# Side-chain swaps in an antibody Fv against UPF0235 protein EYN69_14495

Target, UPF0235 protein EYN69_14495: MQLTIKVIPNARKAKIVDDGVNLKVYVNAPAADNKANKAVIKALAAHYGVRKSAIHIISGVKSREKRIQINIPQ

Starting Fv, numbered sequentially along each chain: VH: QITLKESGPTLVKPTQTLTLTCTFSGFSLSSSLARISWIRQPPGKALEWLASILQVDLKIYNPSLKSRLTVTKDTSKNQVVLTMTNMDPVDTATYYCARRKGPALDYWGQGTLVTVSS VL: DIQMTQSPSSLSTSVGDRVTITCRASQDTDLYLAWYQQKPGKAPKLLIYDADDLESGVASRFSGSGSGTDFTFTISSLQPEDVATYFCQQSEESPPTFGQGTKLEIK

Predicted structure:
């Protein structure tokens, strides 16, 4: 499953807002920071109830707009 | 009003397969945001998550029980079905289905007690 | 798996009292913790999500706090209808896991 997310950086509290068109992922770090990418993976894993190892940032590692791949072994 | 209701047998014998159905009203399983989890609670013990089914028919199982569990959905009937094989007396519990709102479970069915005894 | 330890296991107190229940996680859960109320013979009801966010329609006397491994649930002024068992749930790591509960009674 592939998703496009928008990272909202420097938030005080991590959360996900899903408006049916875009997934907004709020994180407490700058969007380009490795801490932001780890927080994005944590938030998405919690949101979908999957292991963090199932979440992959496939593009936009340093960008506010990131493409995510979710892989669950059958 | 959003409601969920579990249905199925209340008594099964050891080694038998349990099949439970969760029926919903007030929301549609055809929605890309419809996400359902199965949870059980043995008498006097903590809740245990069993499985979830997400959009695009993505299925997630508790690793400790994965070999025994199958979850499927029927969008035309607004139903999710849990199958659990090789039942044992330790599997005696109240079984719930619940809707996921992100990481939390915001609507729960009333639960159905399933007793496993010879 | 992340183990959730609740304390106390049971609590008896008076109407109007402040109630405090804690959950400790065996590993960092960040803020992905929920609190549920379960009355006898009923399904759990979501009260608090994301550690401190109040679910819609839930009374304001309920609150949550904490992050990481230590979380607190508070009832500011206990009401008779609050007699129940209260559970925490972590969702940082799959499988999500639940505390064993705190049974709350009125003296």
């Amino acid at each position: 499953m592939q998703l496009t997310i928008k990272v909202i950086p420097n938030a005080r509290k991590a959360k996900i807002v899903d408006d049916g068109v875009n997934l907004k992922v709020y994180v407490n770090a700058p969007a380009a920071d490795n801490k932001a990418n780890k927080a994005v993976i944590k938030a998405l894993a919690a949101h979908y109830g999957v292991r963090k190892s199932a979440i992959h940032i496939i593009s936009g590692v340093k960008s506010r707009e990131k493409r995510i791949q979710i892989n669950i072994p059958q | 009003q959003i409601t969920l209701k579990e249905s199925g047998p209340t008594l099964v014998k050891p080694t038998q397969t349990l099949t439970l159905t969760c029926t919903f009203s007030g929301f549609s399983l055809s929605s890309s945001l419809a996400r359902i989890s199965w949870i059980r609670q043995p008498p006097g013990k903590a809740l245990e998550w069993l499985a979830s089914i997400l959009q695009v028919d993505l299925k997630i199982y508790n690793p400790s029980l994965k070999s025994r569990l199958t979850v499927t959905k029927d969008t035309s009937k607004n139903q999710v079905v849990l199958t659990m094989t090789n039942m044992d007396p330790v599997d005696t519990a109240t079984y719930y289905c619940a809707r996921r709102k992100g990481p939390a479970l915001d609507y729960w069915g009333q639960g159905t007690l399933v007793t496993v005894s010879s | 798996d992340i183990q959730m330890t609740q304390s106390p296991s049971s609590l008896s107190t008076s109407v109007g009292d402040r109630v405090t229940i804690t959950c400790r996680a065996s590993q960092d859960t960040d803020l992905y913790l929920a609190w549920y109320q379960q009355k006898p013979g009923k399904a759990p009801k979501l009260l608090i999500y994301d550690a401190d966010d109040l679910e819609s329609g839930v009374a304001s006397r309920f609150s949550g706090s904490g992050s990481g491994t230590d979380f607190t649930f508070t009832i500011s002024s206990l009401q008779p209808e609050d007699v129940a068992t209260y559970f925490c749930q972590q969702s940082e790591e799959s499988p999500p896991t639940f505390g064993q509960g705190t049974k709350l009674e009125i003296k």

All structures and binding changes were computed predictions, not measurements.

## Round 1

With arginine, lysine and leucine in place of heavy-chain Gln55, Val56 and Ile60, and asparagine in place of light-chain Asp53, estimated affinity fell far below that of the starting design, which remained the incumbent. Gln55 and Val56 had rested against target Met1 and Ile60 against target Val50, while Asp53 had formed a salt bridge with target Lys13. The variant could not be placed reliably, leaving the cause unresolved.

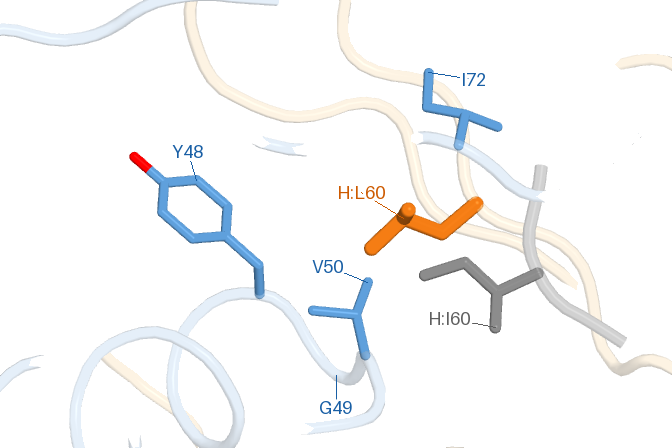
Leucine in place of heavy-chain Ile60 near target Val50 and Ile72, with the old side chain gray, the new orange and target residues blue. Here and below, any dashes link polar atoms that lie close in one sampled model; the text counts only contacts that most of the models share.

## Round 2

Glutamine, arginine and glutamate in place of heavy-chain Arg35, Gln55 and Val56, with alanine in place of light-chain Ser91, gave stronger predicted binding and a new incumbent. In CDR-H1, Gln35 gave up arginine's salt bridge to target Asp18 and hydrogen bond to target His47, but stayed against target Tyr48 and bonded to its backbone. Positions 55 and 56 still met target Met1, and position 91 still grazed target Ala46. The shorter, neutral amide may have suited this helix end, although no swap was isolated.

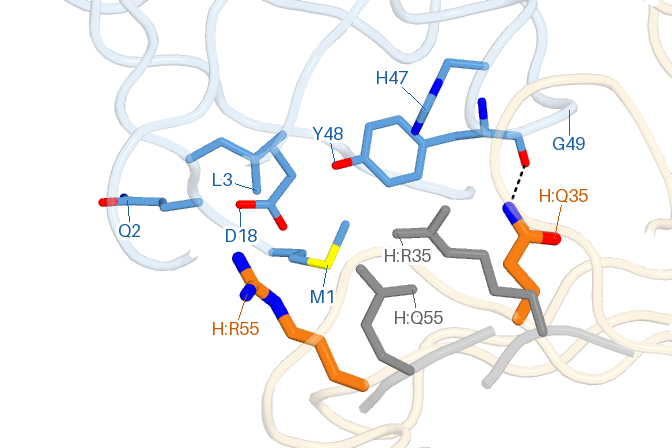
Glutamine and arginine in place of heavy-chain Arg35 and Gln55, near target Met1, Asp18 and Tyr48.

## Round 3

With arginine in place of heavy-chain Ile60 and glycine in place of light-chain Ala91, binding was expected to weaken, and the incumbent stayed. Arg60 and heavy-chain Lys66 gained hydrogen bonds to the target backbone at Gly49 and Gln74, respectively. However, heavy-chain Gln35 and Arg55 lost their packing against target Tyr48 and Met1, and light-chain Glu92 lost its salt bridge to target Lys52. These losses apparently outweighed the new bonds.

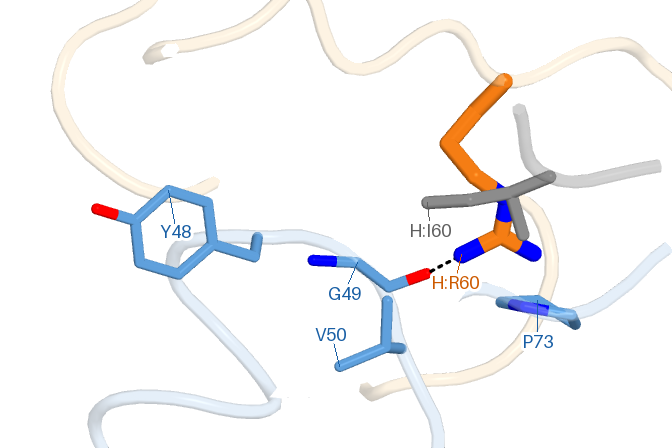
Arginine in place of heavy-chain Ile60, near target Gly49, Val50 and Pro73.

## Round 4

Arginine and glutamine in place of heavy-chain Ile60 and Arg100 sharply lowered estimated affinity and were dropped. No dependable complex emerged. Arg100 in CDR-H3 had hydrogen-bonded to the backbone of target Ala46, which the shorter glutamine perhaps could not reach, though Arg60 may also have contributed.

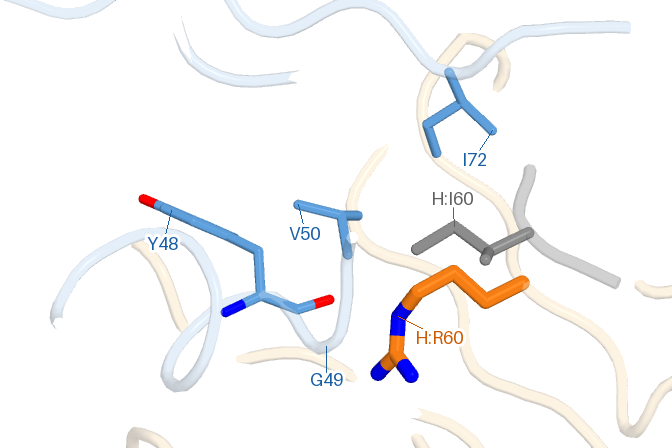
Arginine in place of heavy-chain Ile60, near target Val50 and Ile72.

## Round 5

With leucines in place of heavy-chain Ser32 and Ile60, threonine in place of heavy-chain Pro103 and aspartate in place of light-chain Glu93, modelled binding was stronger, and all four swaps were kept. Unlike serine, Leu32 lay against target Asp18, Asn22 and Leu23, and its backbone bonded to target Asp18 and Tyr48. Leu60 reached target Ile72 as well as Val50, Thr103 settled against target Ala46 and His47, and Asp93 formed a salt bridge with target Arg51. Broader coverage probably offset the packing lost by heavy-chain Gln35 and Arg55.

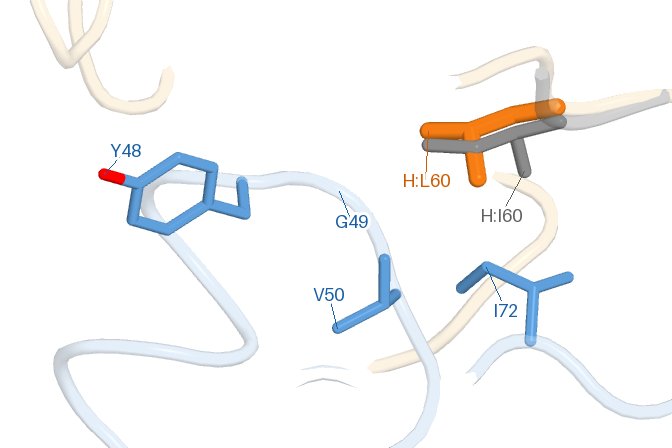
Leucine in place of heavy-chain Ile60, near target Val50 and Ile72.

## Round 6

Valine in place of heavy-chain Leu32 and alanine in place of light-chain Asp30 were expected to weaken binding greatly, and neither was retained. The variant's position on the target was uncertain. Since Asp30 had only brushed target Lys42, the likelier cause was that the shorter valine could not reproduce leucine's fit.

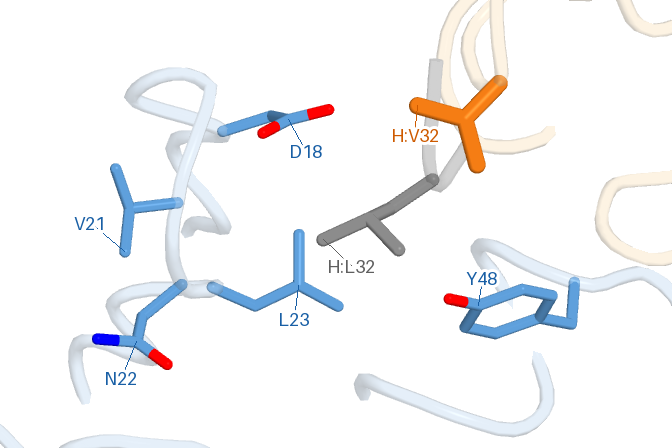
Valine in place of heavy-chain Leu32, overlaid on the earlier pose near target Asp18, Asn22 and Leu23.

## Round 7

With phenylalanine, isoleucine, leucine and arginine in place of light-chain Asp28, Leu31, Tyr32 and Ser94, estimated affinity was far lower, and the incumbent stood. No trustworthy binding arrangement was found. Tyr32 had covered target Lys42 and Ala46, while Ser94 had hydrogen-bonded to target Gly49 and Arg51. Removing the aromatic ring or bringing a bulky positive charge beside that arginine could have been responsible.

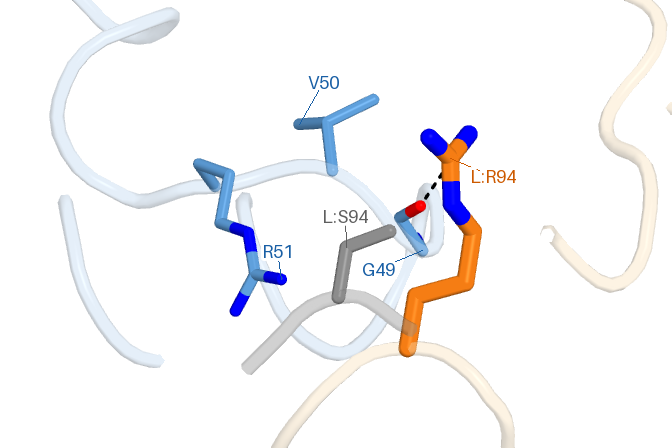
Arginine in place of light-chain Ser94, near target Gly49, Val50 and Arg51.

## Round 8

Alanine and valine in place of heavy-chain Ser31 and Ile36, with asparagine and tyrosine in place of light-chain Asp53 and Glu92, left predicted binding on par with the incumbent, which was retained. Heavy-chain positions 31 and 32 lost hydrogen bonds to target Asp18, and several light-chain contacts with target Lys13 disappeared, including the Asp53 salt bridge. Tyr92 exchanged a salt bridge with target Lys52 for a hydrogen bond and leaned against target Lys42, possibly compensating.

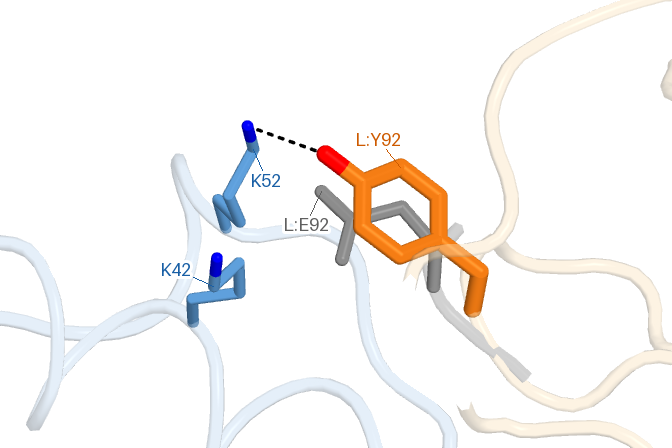
Tyrosine in place of light-chain Glu92, near target Lys42 and Lys52.

## Round 9

With histidine and arginine in place of heavy-chain Ser31 and Leu32, and tyrosine and aspartate in place of light-chain Asp53 and Ser94, binding was expected to weaken severely. The variant lacked a reliable docking geometry and was discarded. All four original residues had engaged the target, so its Asp18, Lys13 and Gly49 regions may have lost their partners together.

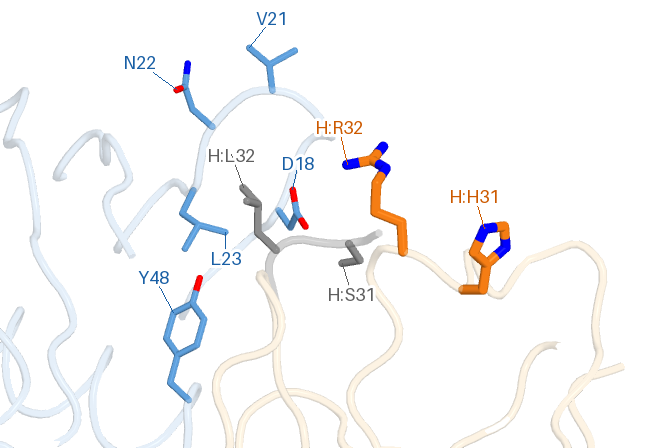
Histidine and arginine in place of heavy-chain Ser31 and Leu32, overlaid on the earlier pose near target Asp18 and Leu23.

## Round 10

Proline in place of heavy-chain Leu32 and serine in place of light-chain Ala91 gave much lower estimated affinity and were not adopted. The complex could not be modelled with confidence. Both serine and alanine at position 91 had merely skimmed the target, which pointed to the proline. It restricts the backbone, lacks an amide hydrogen and has less reach than leucine.

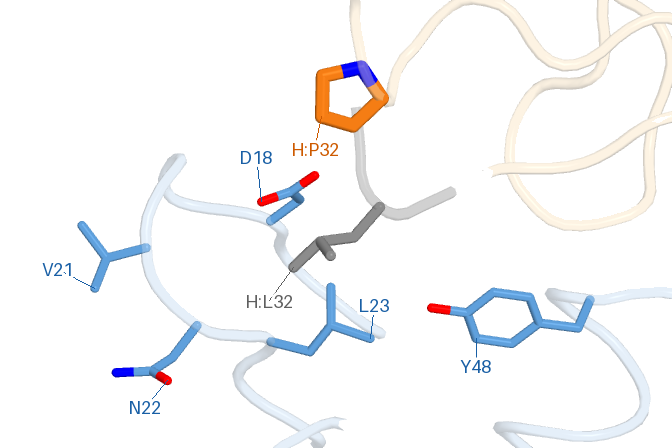
Proline in place of heavy-chain Leu32, overlaid on the earlier pose near target Asp18, Leu23 and Tyr48.

## Round 11

With valine and phenylalanine in place of heavy-chain Ile36 and Leu105, computed binding was stronger, and the variant became the incumbent. Neither position consistently touched the target before or after, but heavy-chain Arg55 and Leu58 gained packing against target Met1. The effect was presumably indirect, perhaps through the support of the binding loops.

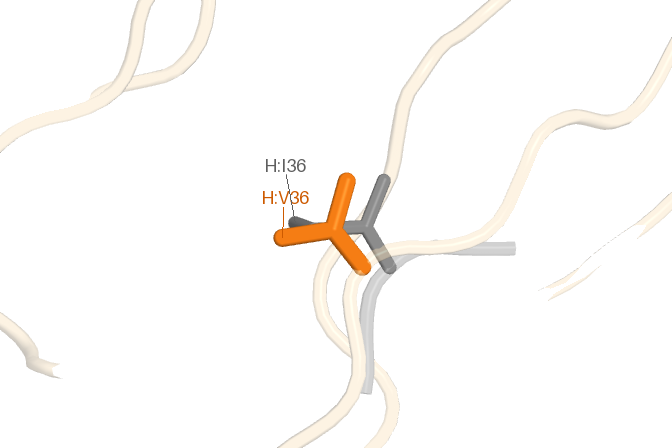
Valine in place of heavy-chain Ile36, with no target residue close enough to draw.

## Round 12

Valine, methionine and asparagine in place of heavy-chain Gln35, Arg100 and Thr103, with glutamate in place of light-chain Asp93, were expected to weaken binding drastically and were set aside. The new contacts could not be established. Valine and methionine lack the donor groups with which Gln35 and Arg100 had bonded to the target backbone at Tyr48 and Ala46, a plausible but unisolated cause.

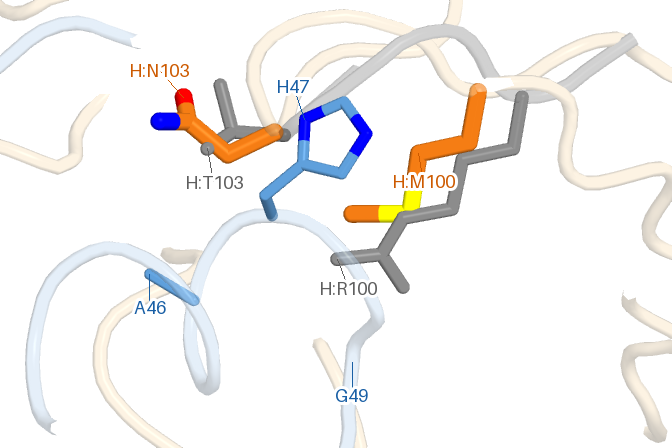
Methionine and asparagine in place of heavy-chain Arg100 and Thr103, near target Ala46 and His47.

## Round 13

With threonine and valine in place of heavy-chain Ala34 and Leu58, estimated affinity was close to that of the incumbent, which stayed. Position 34 made no lasting contact either way. The shorter Val58 only grazed target Met1 and Ile72, suggesting that leucine's closer packing there was dispensable.

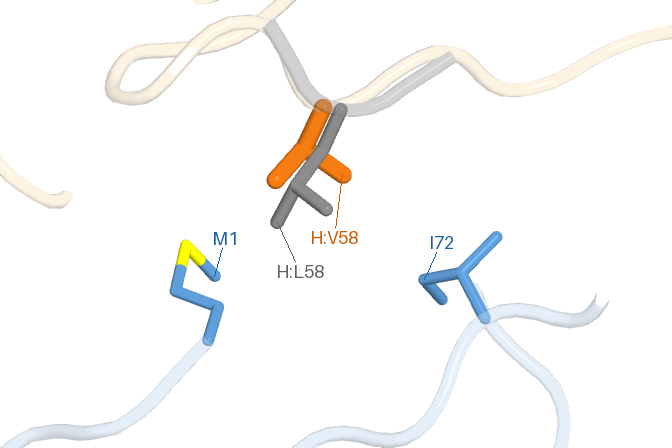
Valine in place of heavy-chain Leu58, near target Met1 and Ile72.

## Round 14

Aspartate and methionine in place of heavy-chain Ser30 and Leu54 strengthened predicted binding and were carried forward. Position 30 remained without stable contact, and Met54 lay against target Tyr48 as leucine had. The backbone of heavy-chain Lys59 gained a hydrogen bond to target Gln74, possibly because flexible methionine let CDR-H2 settle differently.

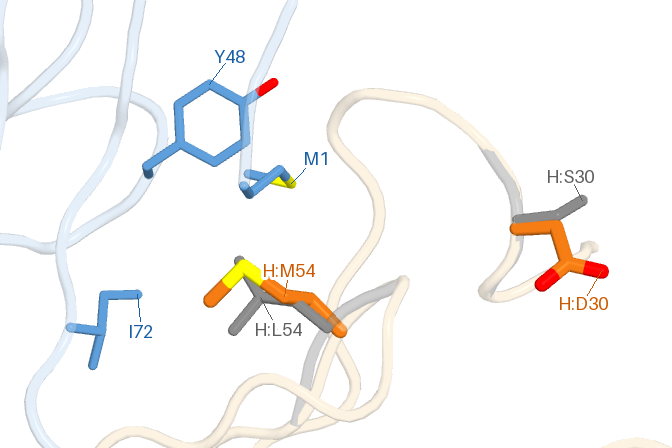
Aspartate and methionine in place of heavy-chain Ser30 and Leu54, shown with target Met1, Tyr48 and Ile72.

## Round 15

With threonine and tyrosine in place of heavy-chain Ala34 and Lys101, and valine and isoleucine in place of light-chain Thr29 and Leu31, binding was expected to strengthen, and the swaps were kept. Ile31 preserved packing against target Lys13, while Thr34 and Val29 made no persistent contact. Tyr101 brushed target Asp18, against which heavy-chain Leu33 now packed. These modest changes did not clearly explain the gain.

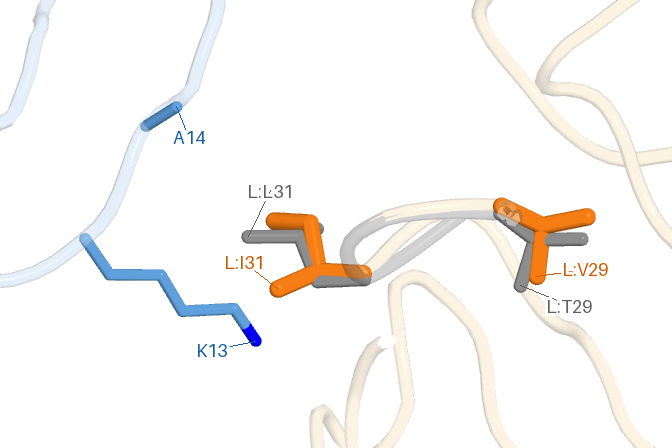
Valine and isoleucine in place of light-chain Thr29 and Leu31, shown with target Lys13 and Ala14.

## Final design and target preferences

The round 15 variant was best overall, with predicted binding far stronger than at the start: VH: QITLKESGPTLVKPTQTLTLTCTFSGFSLDSLLTQVSWIRQPPGKALEWLASIMREDLKLYNPSLKSRLTVTKDTSKNQVVLTMTNMDPVDTATYYCARRYGTAFDYWGQGTLVTVSS VL: DIQMTQSPSSLSTSVGDRVTITCRASQDVDIYLAWYQQKPGKAPKLLIYDADDLESGVASRFSGSGSGTDFTFTISSLQPEDVATYFCQQAEDSPPTFGQGTKLEIK

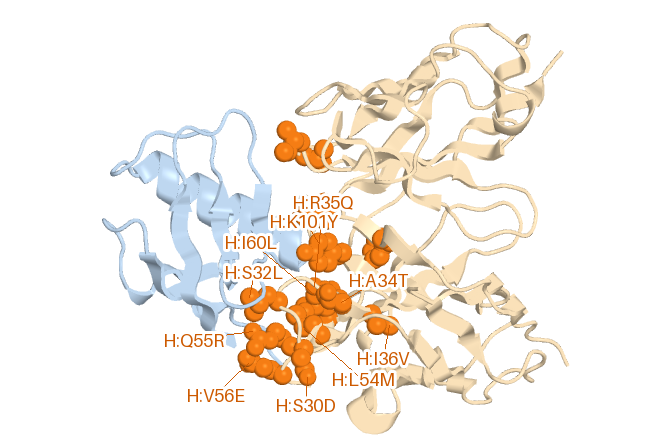
The final complex, with the target pale blue, the binder pale orange and side chains differing from the start as orange spheres.

In the heavy chain, the predictions favored nonpolar coverage of two patches: Leu32 and Leu33 around target Leu23 and Tyr48, and Met54 and Leu60 around target Ile72. They also favored hydrogen-bond donors, Gln35 and Arg100, facing the backbone at the end of the target helix, with compact Thr103 against target Ala46 and His47.

In the light chain, they favored aromatic Tyr32 over target Lys42 and Ala46, small polar Ser94 beside target Gly49, and an aliphatic residue at position 31 against target Lys13. Acidic side chains paired with target Lys13 and Lys52, although light-chain Asp53 and Glu92 appeared replaceable.

The predictions disfavored variants with valine, arginine or proline at heavy-chain position 32, arginine at heavy-chain position 60, replacement of heavy-chain Arg100, or a charge at light-chain position 94. Each came with other swaps, so these cautions rested on recurring patterns rather than isolated tests.